# Designing an antibody Fv against ribosomal protein L25/Ctc

The target is the 50S ribosomal protein L25/general stress protein Ctc from Clostridium, possibly a single domain of it: MKIPIKFSGQENLESKRLVLETHITSIELQGDVEKIPESIDIDVSNMNFDNRILLKDISIPKYISVLSDPKALVAIITN

The starting Fv, numbered sequentially along each chain, is: VH: QVQLVQSGPEVKKPGTSMKISCKASGFESPLFIFQWVRQARGQRLEWIGWISLNNGNTNYAQKFQERVTITRDMSTSTAYMELSSLRSEDTAVYYCAARALVYKPKEYWGQGTLVTVSS VL: DIQMTQSPSSLSASVGDRVTITCRASQSISKSLNWYQQKPGRAPKLLIYAASTLQSGVPSRFSGSGSGTDFTLTISSLQPEDFATYYCQQYFSDPWTFGQGTKLEIK

A model of the two together, with the target as the first chain:
């Protein structure tokens, strides 16, 4: 089951002349349908240049299996 | 259940250092950011700095820049804050706080650590 | 540093009252504002982040509004457990400064 990754706090980045560069916009999860979230929400407001988010860095419930590569780049902060 | 547990209270002499631990337990996923905040009696909350558990990046308030070091241990989900060259005005309750960034995020605070600096 | 100024510094109110607390930033912080509740001897509790987003588990009588420099926390119908000190905090730029606090007391 693929669910979207939603980002917030991008206005903090824009004020620093930084850009959120997204590489993955959804992730595939397997598990109990009632425990799979409708979206993965990531707050980037406190991130800075060259901070990276890998798939393994995203907080996923332990009962849910991630079917994607844990080392895949989800997003990076650039200028 | 989910909690942040800080190390116990400390009594220190001026000019020495202190180091507080903050261990996250009961979390099912890694935390991204720990912040450290202090509060002297009757005073406002004062932000000290943060550390990203993700990559170890830190940022400190300028007031503390020369005296504070924040570190982390990813294997135990623990953050540490060390403050050197202690003065009597450093007497305060020191808090850590952390927030998981995905799926019903909640912010959690440690119980606080009283540090008393007196001669 | 971005200074955060709360108003009022204290107020007295009765159970059931509608209470409004304001917070002003010395420069624009967009929507990067937290509201905290703190009771004596306890750690702060996050109520609202991103100026208006209610933290999970916080009662719906709490609401936040504002963007830029002027922000408001509203409690629509005050309950006995709401008597506490309230702080705003900006997280737009380092350091993440707090307001001086607003003490809400029972009338």
């Amino acid at each position: 089951m693929k669910i979207p990754i939603k980002f917030s706090g991008q206005e903090n980045l824009e004020s620093k002349r930084l850009v959120l560069e997204t590489h993955i916009t959804s992730i595939e999860l397997q598990g109990d349908v009632e425990k799979i979230p409708e979206s993965i929400d990531i707050d980037v407001s406190n991130m800075n240049f060259d901070n990276r988010i890998l798939l393994k860095d995203i907080s996923i419930p332990k009962y849910i299996s991630v079917l994607s590569d844990p080392k895949a780049l989800v997003a990076i902060i650039t200028n | 259940q989910v909690q942040l547990v800080q190390s116990g209270p400390e009594v220190k002499k001026p000019g020495t250092s202190m180091k507080i631990s903050c261990k996250a337990s009961g979390f099912e996923s890694p935390l991204f950011i720990f912040q450290w905040v202090r509060q002297a009696r009757g005073q406002r909350l004062e932000w000290i700095g943060w550390i990203s558990l993700n990559n170890g990046n830190t940022n400190y308030a300028q007031k503390f820049q020369e005296r504070v070091t924040i570190t982390r241990d990813m294997s135990t989900s623990t953050a540490y804050m060390e403050l050197s060259s202690l003065r009597s005005e450093d007497t305060a309750v020191y808090y850590c706080a952390a927030r998981a960034l995905v799926y019903k995020p909640k912010e959690y605070w440690g119980q606080g650590t009283l540090v008393t600096v007196s001669s | 540093d971005i200074q955060m100024t709360q108003s009022p510094s204290s107020l007295s109110a009765s159970v059931g009252d509608r209470v409004t607390i304001t917070c002003r930033a010395s420069q624009s912080i967009s929507k990067s504002l937290n509201w905290y509740q703190q009771k004596p001897g306890r750690a702060p509790k996050l109520l609202i982040y991103a100026a208006s987003t209610l933290q999970s588990g916080v009662p719906s009588r709490f609401s936040g509004s504002g963007s830029g420099t002027d922000f408001t926390l509203t409690i629509s119908s005050l309950q006995p457990e709401d008597f506490a000190t309230y702080y705003c905090q900006q997280y737009f730029s380092d350091p993440w400064t707090f307001g001086q606090g607003t003490k809400l007391e029972i009338k």

Every structure and every effect on binding described here is predicted by computation, not measured.

## Heavy CDR-H1 and CDR-H3

What does heavy F32P, in CDR-H1, do to the starting design? It is predicted to destabilize the complex. Proline removes an aromatic ring and restricts the backbone, but neither version settles into a reliable position on the target, so contacts cannot explain the result. The starting design remains the incumbent, the best so far.

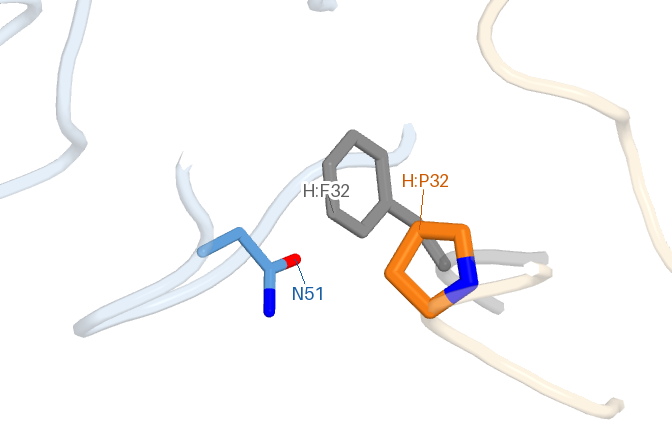
Heavy F32P near target N51, with the old binder laid onto the new pose, the old side chain gray, the new one orange and target residues blue. Here and below, any dashes link polar atoms that lie close in one sampled model; only those that persist from model to model count as bonds in the text.

How does heavy Y103W, in CDR-H3, compare? This substitution is predicted to stabilize the complex and becomes the incumbent. Where the tyrosine design has no dependable placement, W103 rests against target P37, I40, S59 and I60. It hydrogen-bonds to the backbone of target S59, and its own backbone pairs with that of target D41, in a strand. The larger indole probably covers this mostly hydrophobic patch better, while its NH offers a hydrogen-bond donor.

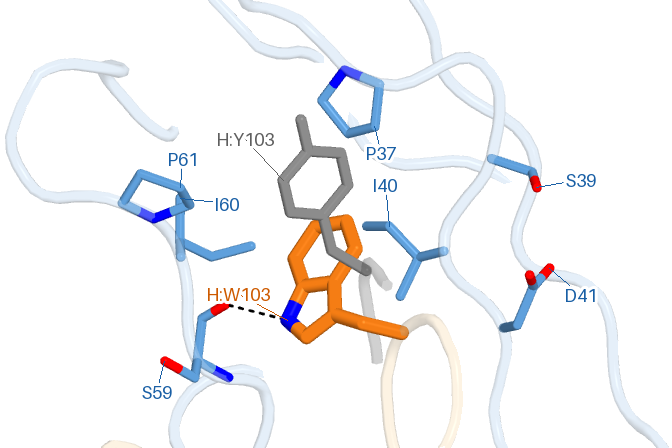
Heavy Y103W with target P37, I40, D41, S59 and I60.

What happens at the same position with heavy W103K? The complex is predicted to be destabilized, and the fit seen with tryptophan gives way to an uncertain placement. Lysine is long, but it is flexible and charged, and seems a poor replacement for a flat ring against proline and isoleucines. W103 stays.

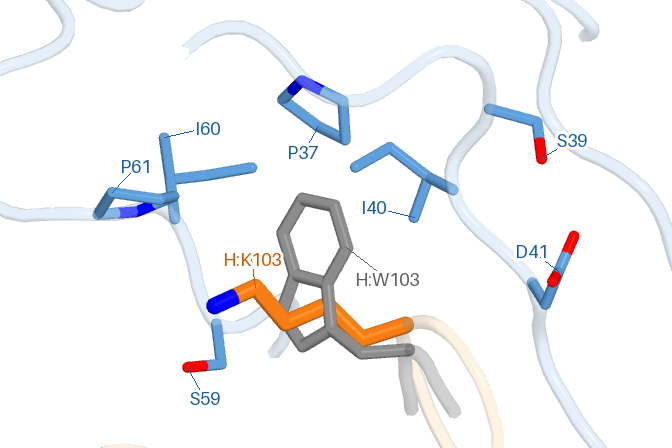
Heavy W103K with target P37, I40, D41, S59 and I60.

Two residues earlier in the loop, what is the effect of heavy L101Y? It is predicted to destabilize the complex. L101 lies against target D43 and shares a backbone hydrogen bond with it, whereas the tyrosine variant cannot be placed with confidence. Tyrosine has the same backbone groups, so its bulkier side chain may disturb how the loop meets the strand. Leucine is kept.

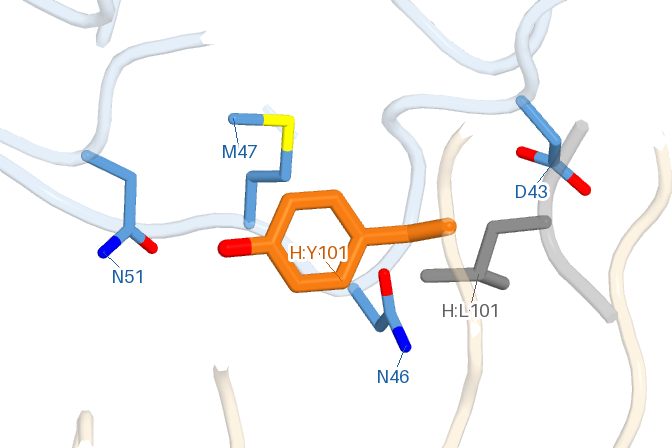
Heavy L101Y with target D43, N46, M47 and N51.

## The light chain at the target helix

How does the design respond to light F92Q, in CDR-L3? Destabilization of the complex is predicted, and the incumbent stands. F92 lies across the helical target residues E11, N12 and S15, with its backbone hydrogen-bonded to N12. With glutamine, the Fv has no well-defined position. Although this surface is polar, it seems to suit a broad ring better than a flexible amide.

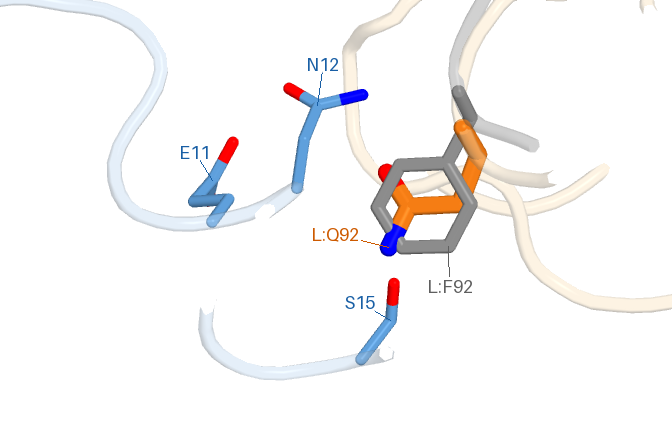
Light F92Q with target E11, N12 and S15.

Next door, what comes of light Y91F? It is predicted to stabilize the complex and is carried forward with heavy W103. Both residues hydrogen-bond to target N12 through their backbone, so the discarded hydroxyl plays no part in that contact. Elsewhere, light framework residue Y49 gains a hydrogen bond to target D43. A small shift in how the light chain sits could account for the gain, though the contacts at position 91 do not.

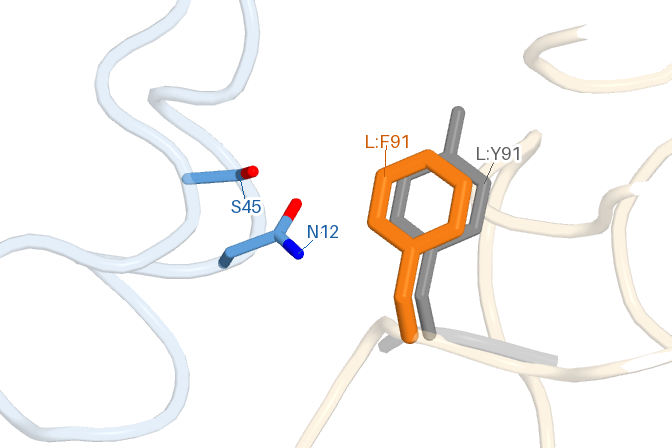
Light Y91F with target N12 and S45.

## The loops of both chains

What follows from heavy L31R/W50T, in CDR-H1 and CDR-H2? The pair is predicted to destabilize the complex greatly and is dropped. In the incumbent, L31 touches target D57 and I58, and W50 leans on target N46. The variant has no reliable placement. Arginine brings charge beside an isoleucine and threonine removes a large ring, but this trial cannot separate their effects.

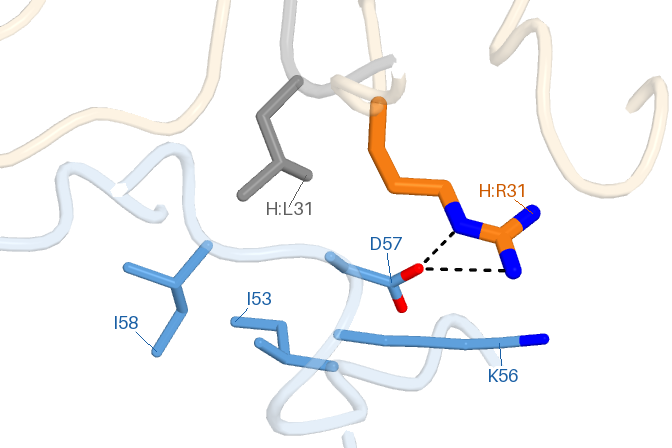
Heavy L31R with target I53, K56, D57 and I58.

And what of heavy W50D/W103S? Here too the complex is predicted to be strongly destabilized, leaving the incumbent in place. W50 covers target N46, while W103 now spans target P37, I40 and I58 through P61. With small polar residues at both positions, the Fv's location becomes uncertain. The lost ring surface is a likely cause, although neither substitution is tested alone.

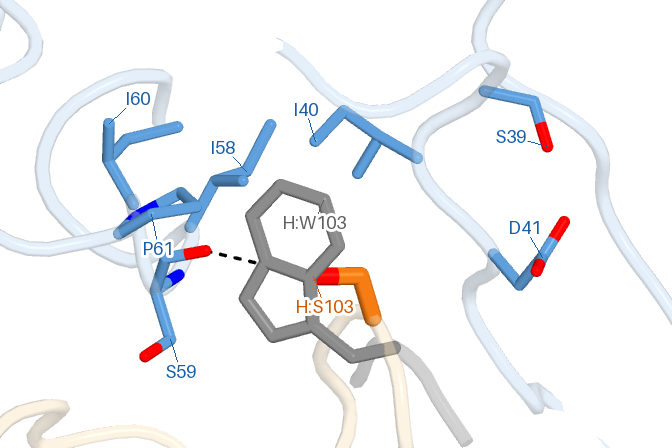
Heavy W103S with target I40, D41, I58, S59, I60 and P61.

What does light S32I/F92V do across CDR-L1 and CDR-L3? It is predicted to destabilize the complex and is not retained. Position 32 trades a hydrogen bond to target N12 for packing against target E11. V92 keeps the backbone bond to N12 but lacks the phenylalanine's contact along the helix, and light Y49 loses its bond to target D43. The new isoleucine contact apparently does not repay these combined losses.

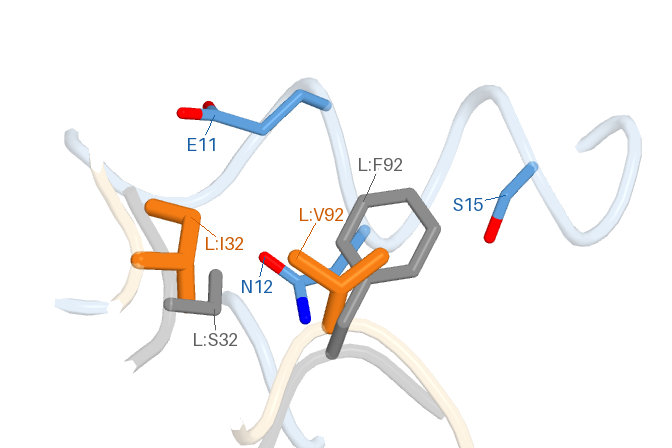
Light S32I/F92V with target E11, N12 and S15.

How does heavy E28P/light P95L, in CDR-H1 and CDR-L3, fare? A large stabilization of the complex is predicted, making this the new incumbent. Heavy E28 only grazes target S59, and neither P28 nor either residue at light 95 makes lasting contact with the target.

The differences appear elsewhere. Heavy L31 reaches target I53, heavy N54 hydrogen-bonds to target N51, and the light F91 backbone bonds to target N46, while heavy L101 stops packing on target D43. Adding one proline and removing another may reshape the loops so that their neighbours fit better. The credit belongs to the pair, since neither is tried separately.

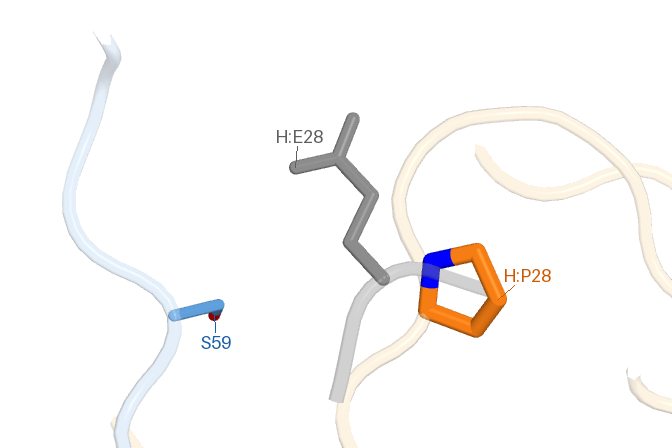
Heavy E28P with target S59.

## Around target D43, N46 and N51

What is the effect of reversing a CDR-L3 charge with light D94K? The substitution is predicted to destabilize the complex. D94 packs against target K16, forms a salt bridge with it and hydrogen-bonds to target N46. K94 hardly reaches either, and probably suffers from placing a positive charge near K16. Heavy N55 and N57 pick up contacts with target N48, and light S30 bonds to target E11, but the incumbent holds.

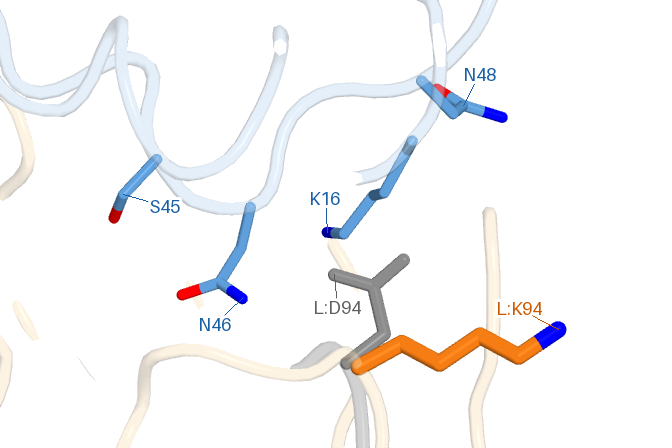
Light D94K with target K16, S45, N46 and N48.

Back in CDR-H1, what results from heavy I33Q? It is predicted to destabilize the complex substantially. I33 packs against target N46, which glutamine merely brushes. Heavy W50 also loses N46, and heavy L31 loses target I53 and D57. New contacts from heavy F32, S52 and L101 to target M47, N51 and I53, respectively, suggest a rearranged interface that fits less well. The branched, nonpolar isoleucine may help hold its neighbours in position, and it stays.

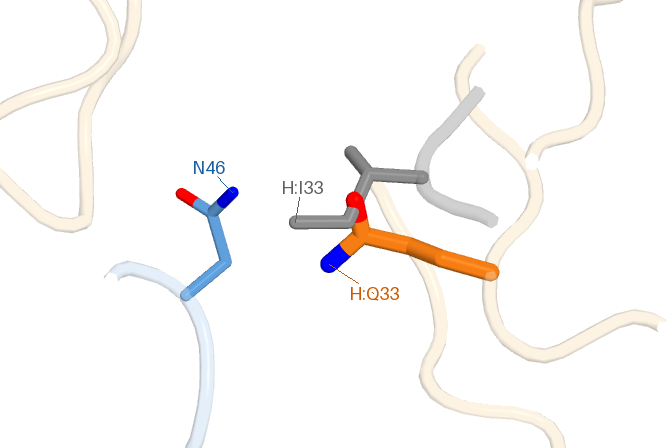
Heavy I33Q with target N46.

What happens when a CDR-H3 side chain shrinks in heavy L101S? The prediction is a strongly destabilized complex, so the substitution is discarded. In this incumbent, L101 engages target D43 only through a backbone hydrogen bond, yet the serine variant has no dependable placement. Leucine may support the loop shape that presents this backbone to the target.

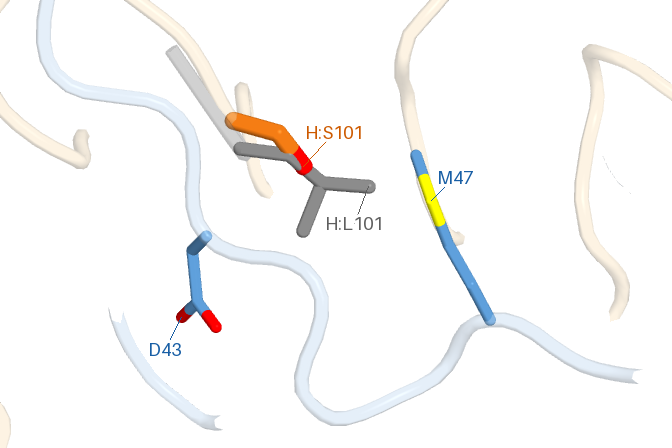
Heavy L101S with target D43 and M47.

How does heavy N55H/light Y49N, in CDR-H2 and the light framework, compare? The complex's predicted stability is essentially unchanged, and the incumbent is kept. Heavy position 55 exchanges a hydrogen bond to target N51 for packing on target M47 and N51 and a bond to the target R52 backbone. Light N49 gives up the tyrosine's bond to target D43.

Meanwhile, heavy N54 switches from target N51 to D57, heavy N57 takes up N51, light S30 bonds to target E11, and heavy L31 leaves target I53. Gains and losses may cancel, so neither substitution can be called neutral by itself.

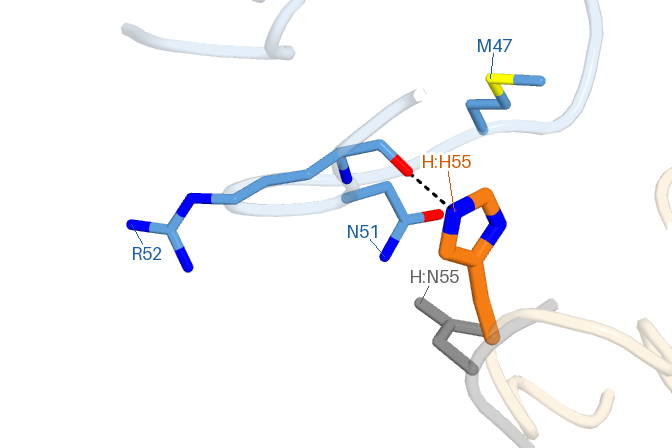
Heavy N55H with target M47, N51 and R52.

What does exchanging aromatics with light W96Y do in CDR-L3? It is predicted to destabilize the complex markedly. W96 both packs against target N46 and hydrogen-bonds to it, while tyrosine makes only glancing contact. Light F91 also loses target S45 and N46, and heavy L31 loses target I53, although light S30 gains a bond to target E11. The indole's shape and the position of its NH appear to matter more than aromatic character alone. W96 is retained.

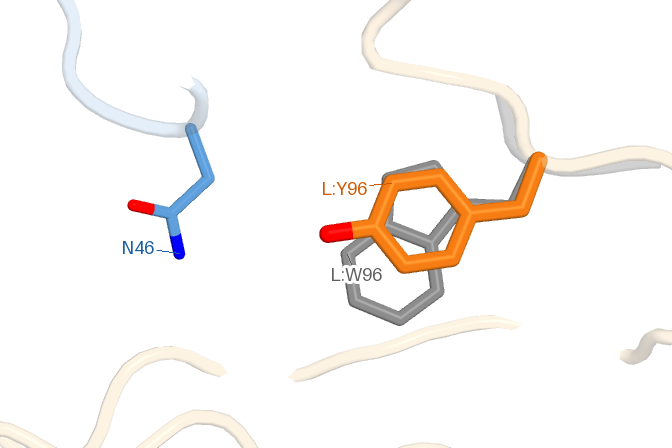
Light W96Y with target N46.

What does heavy L101Y do when made in the present incumbent? It is predicted to destabilize the complex, this time by a large margin. Tyrosine preserves the backbone bond to target D43 and adds packing on target M47. Heavy N54 packs on target N51 and light S30 bonds to target E11, but heavy W50 comes away from target N46. With serine also disfavored, position 101 seems to want leucine's intermediate size and nonpolar character, and it keeps that residue.

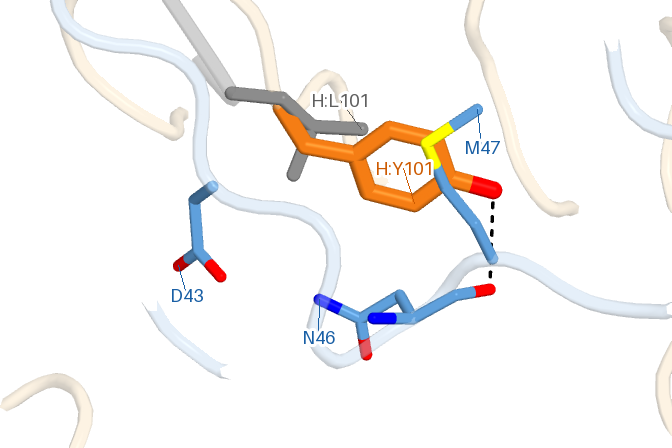
Heavy L101Y with target D43, N46 and M47.

What is the outcome of light F92K/W96L, both in CDR-L3? The complex is predicted to be greatly destabilized, and the pair is rejected. K92 retains the backbone bond to target N12 but loses the packing on target E11, N12 and S15. L96 scarcely meets target N46 and has no side-chain donor to bond with it. Both losses agree with the single substitutions at these positions, though their shares here are unknown.

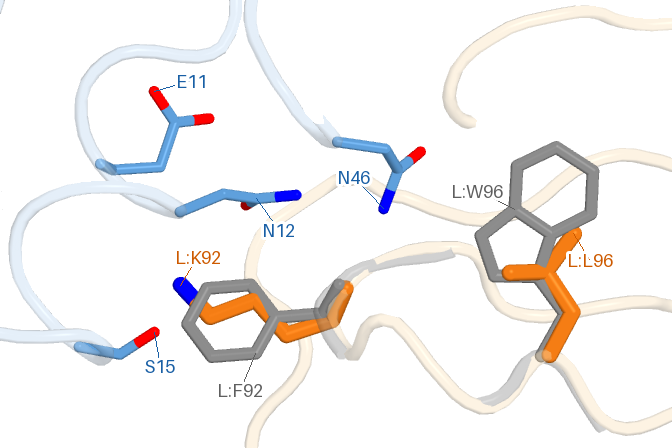
Light F92K/W96L with target E11, N12, S15 and N46.

## The whole interface

The best design carries heavy E28P/Y103W and light Y91F/P95L. It is predicted to form a far more stable complex than the starting Fv, with a confidently modelled interface.

Its sequence is: VH: QVQLVQSGPEVKKPGTSMKISCKASGFPSPLFIFQWVRQARGQRLEWIGWISLNNGNTNYAQKFQERVTITRDMSTSTAYMELSSLRSEDTAVYYCAARALVWKPKEYWGQGTLVTVSS VL: DIQMTQSPSSLSASVGDRVTITCRASQSISKSLNWYQQKPGRAPKLLIYAASTLQSGVPSRFSGSGSGTDFTLTISSLQPEDFATYYCQQFFSDLWTFGQGTKLEIK

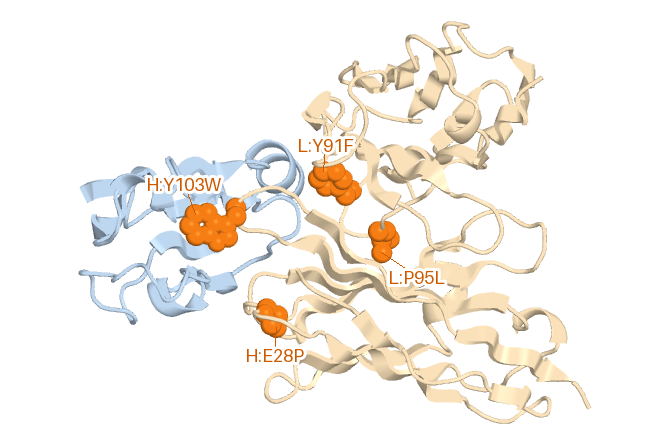
The whole final complex, with the target pale blue, the binder pale orange and the side chains that differ from the start as orange spheres.

The predictions favor tryptophan at heavy 103, covering the hydrophobic patch of target P37, I40, I58 and I60 and hydrogen-bonding to S59. They also favor leucine at heavy 101, with the backbones of these two residues bonded to target D41 and D43.

Target N46 is a second focus, surrounded by heavy I33 and W50 and by light CDR-L3. Here the predictions prefer nonpolar bulk at heavy 33 and tryptophan at light 96. Along the target helix, they favor phenylalanine at light 92 and an aspartate at light 94 facing K16, with phenylalanine preferred to tyrosine at light 91. Heavy L31 and W50 and light S32 seem worth keeping, though they are only changed in pairs. Heavy P28 and light L95 are favored together, apparently for an indirect effect.

The predictions argue against a positive charge facing target K16, small or flexible replacements for the contacting rings, and serine or tyrosine at heavy 101. An added contact is also no sure gain when the same design loosens the packing around target N46.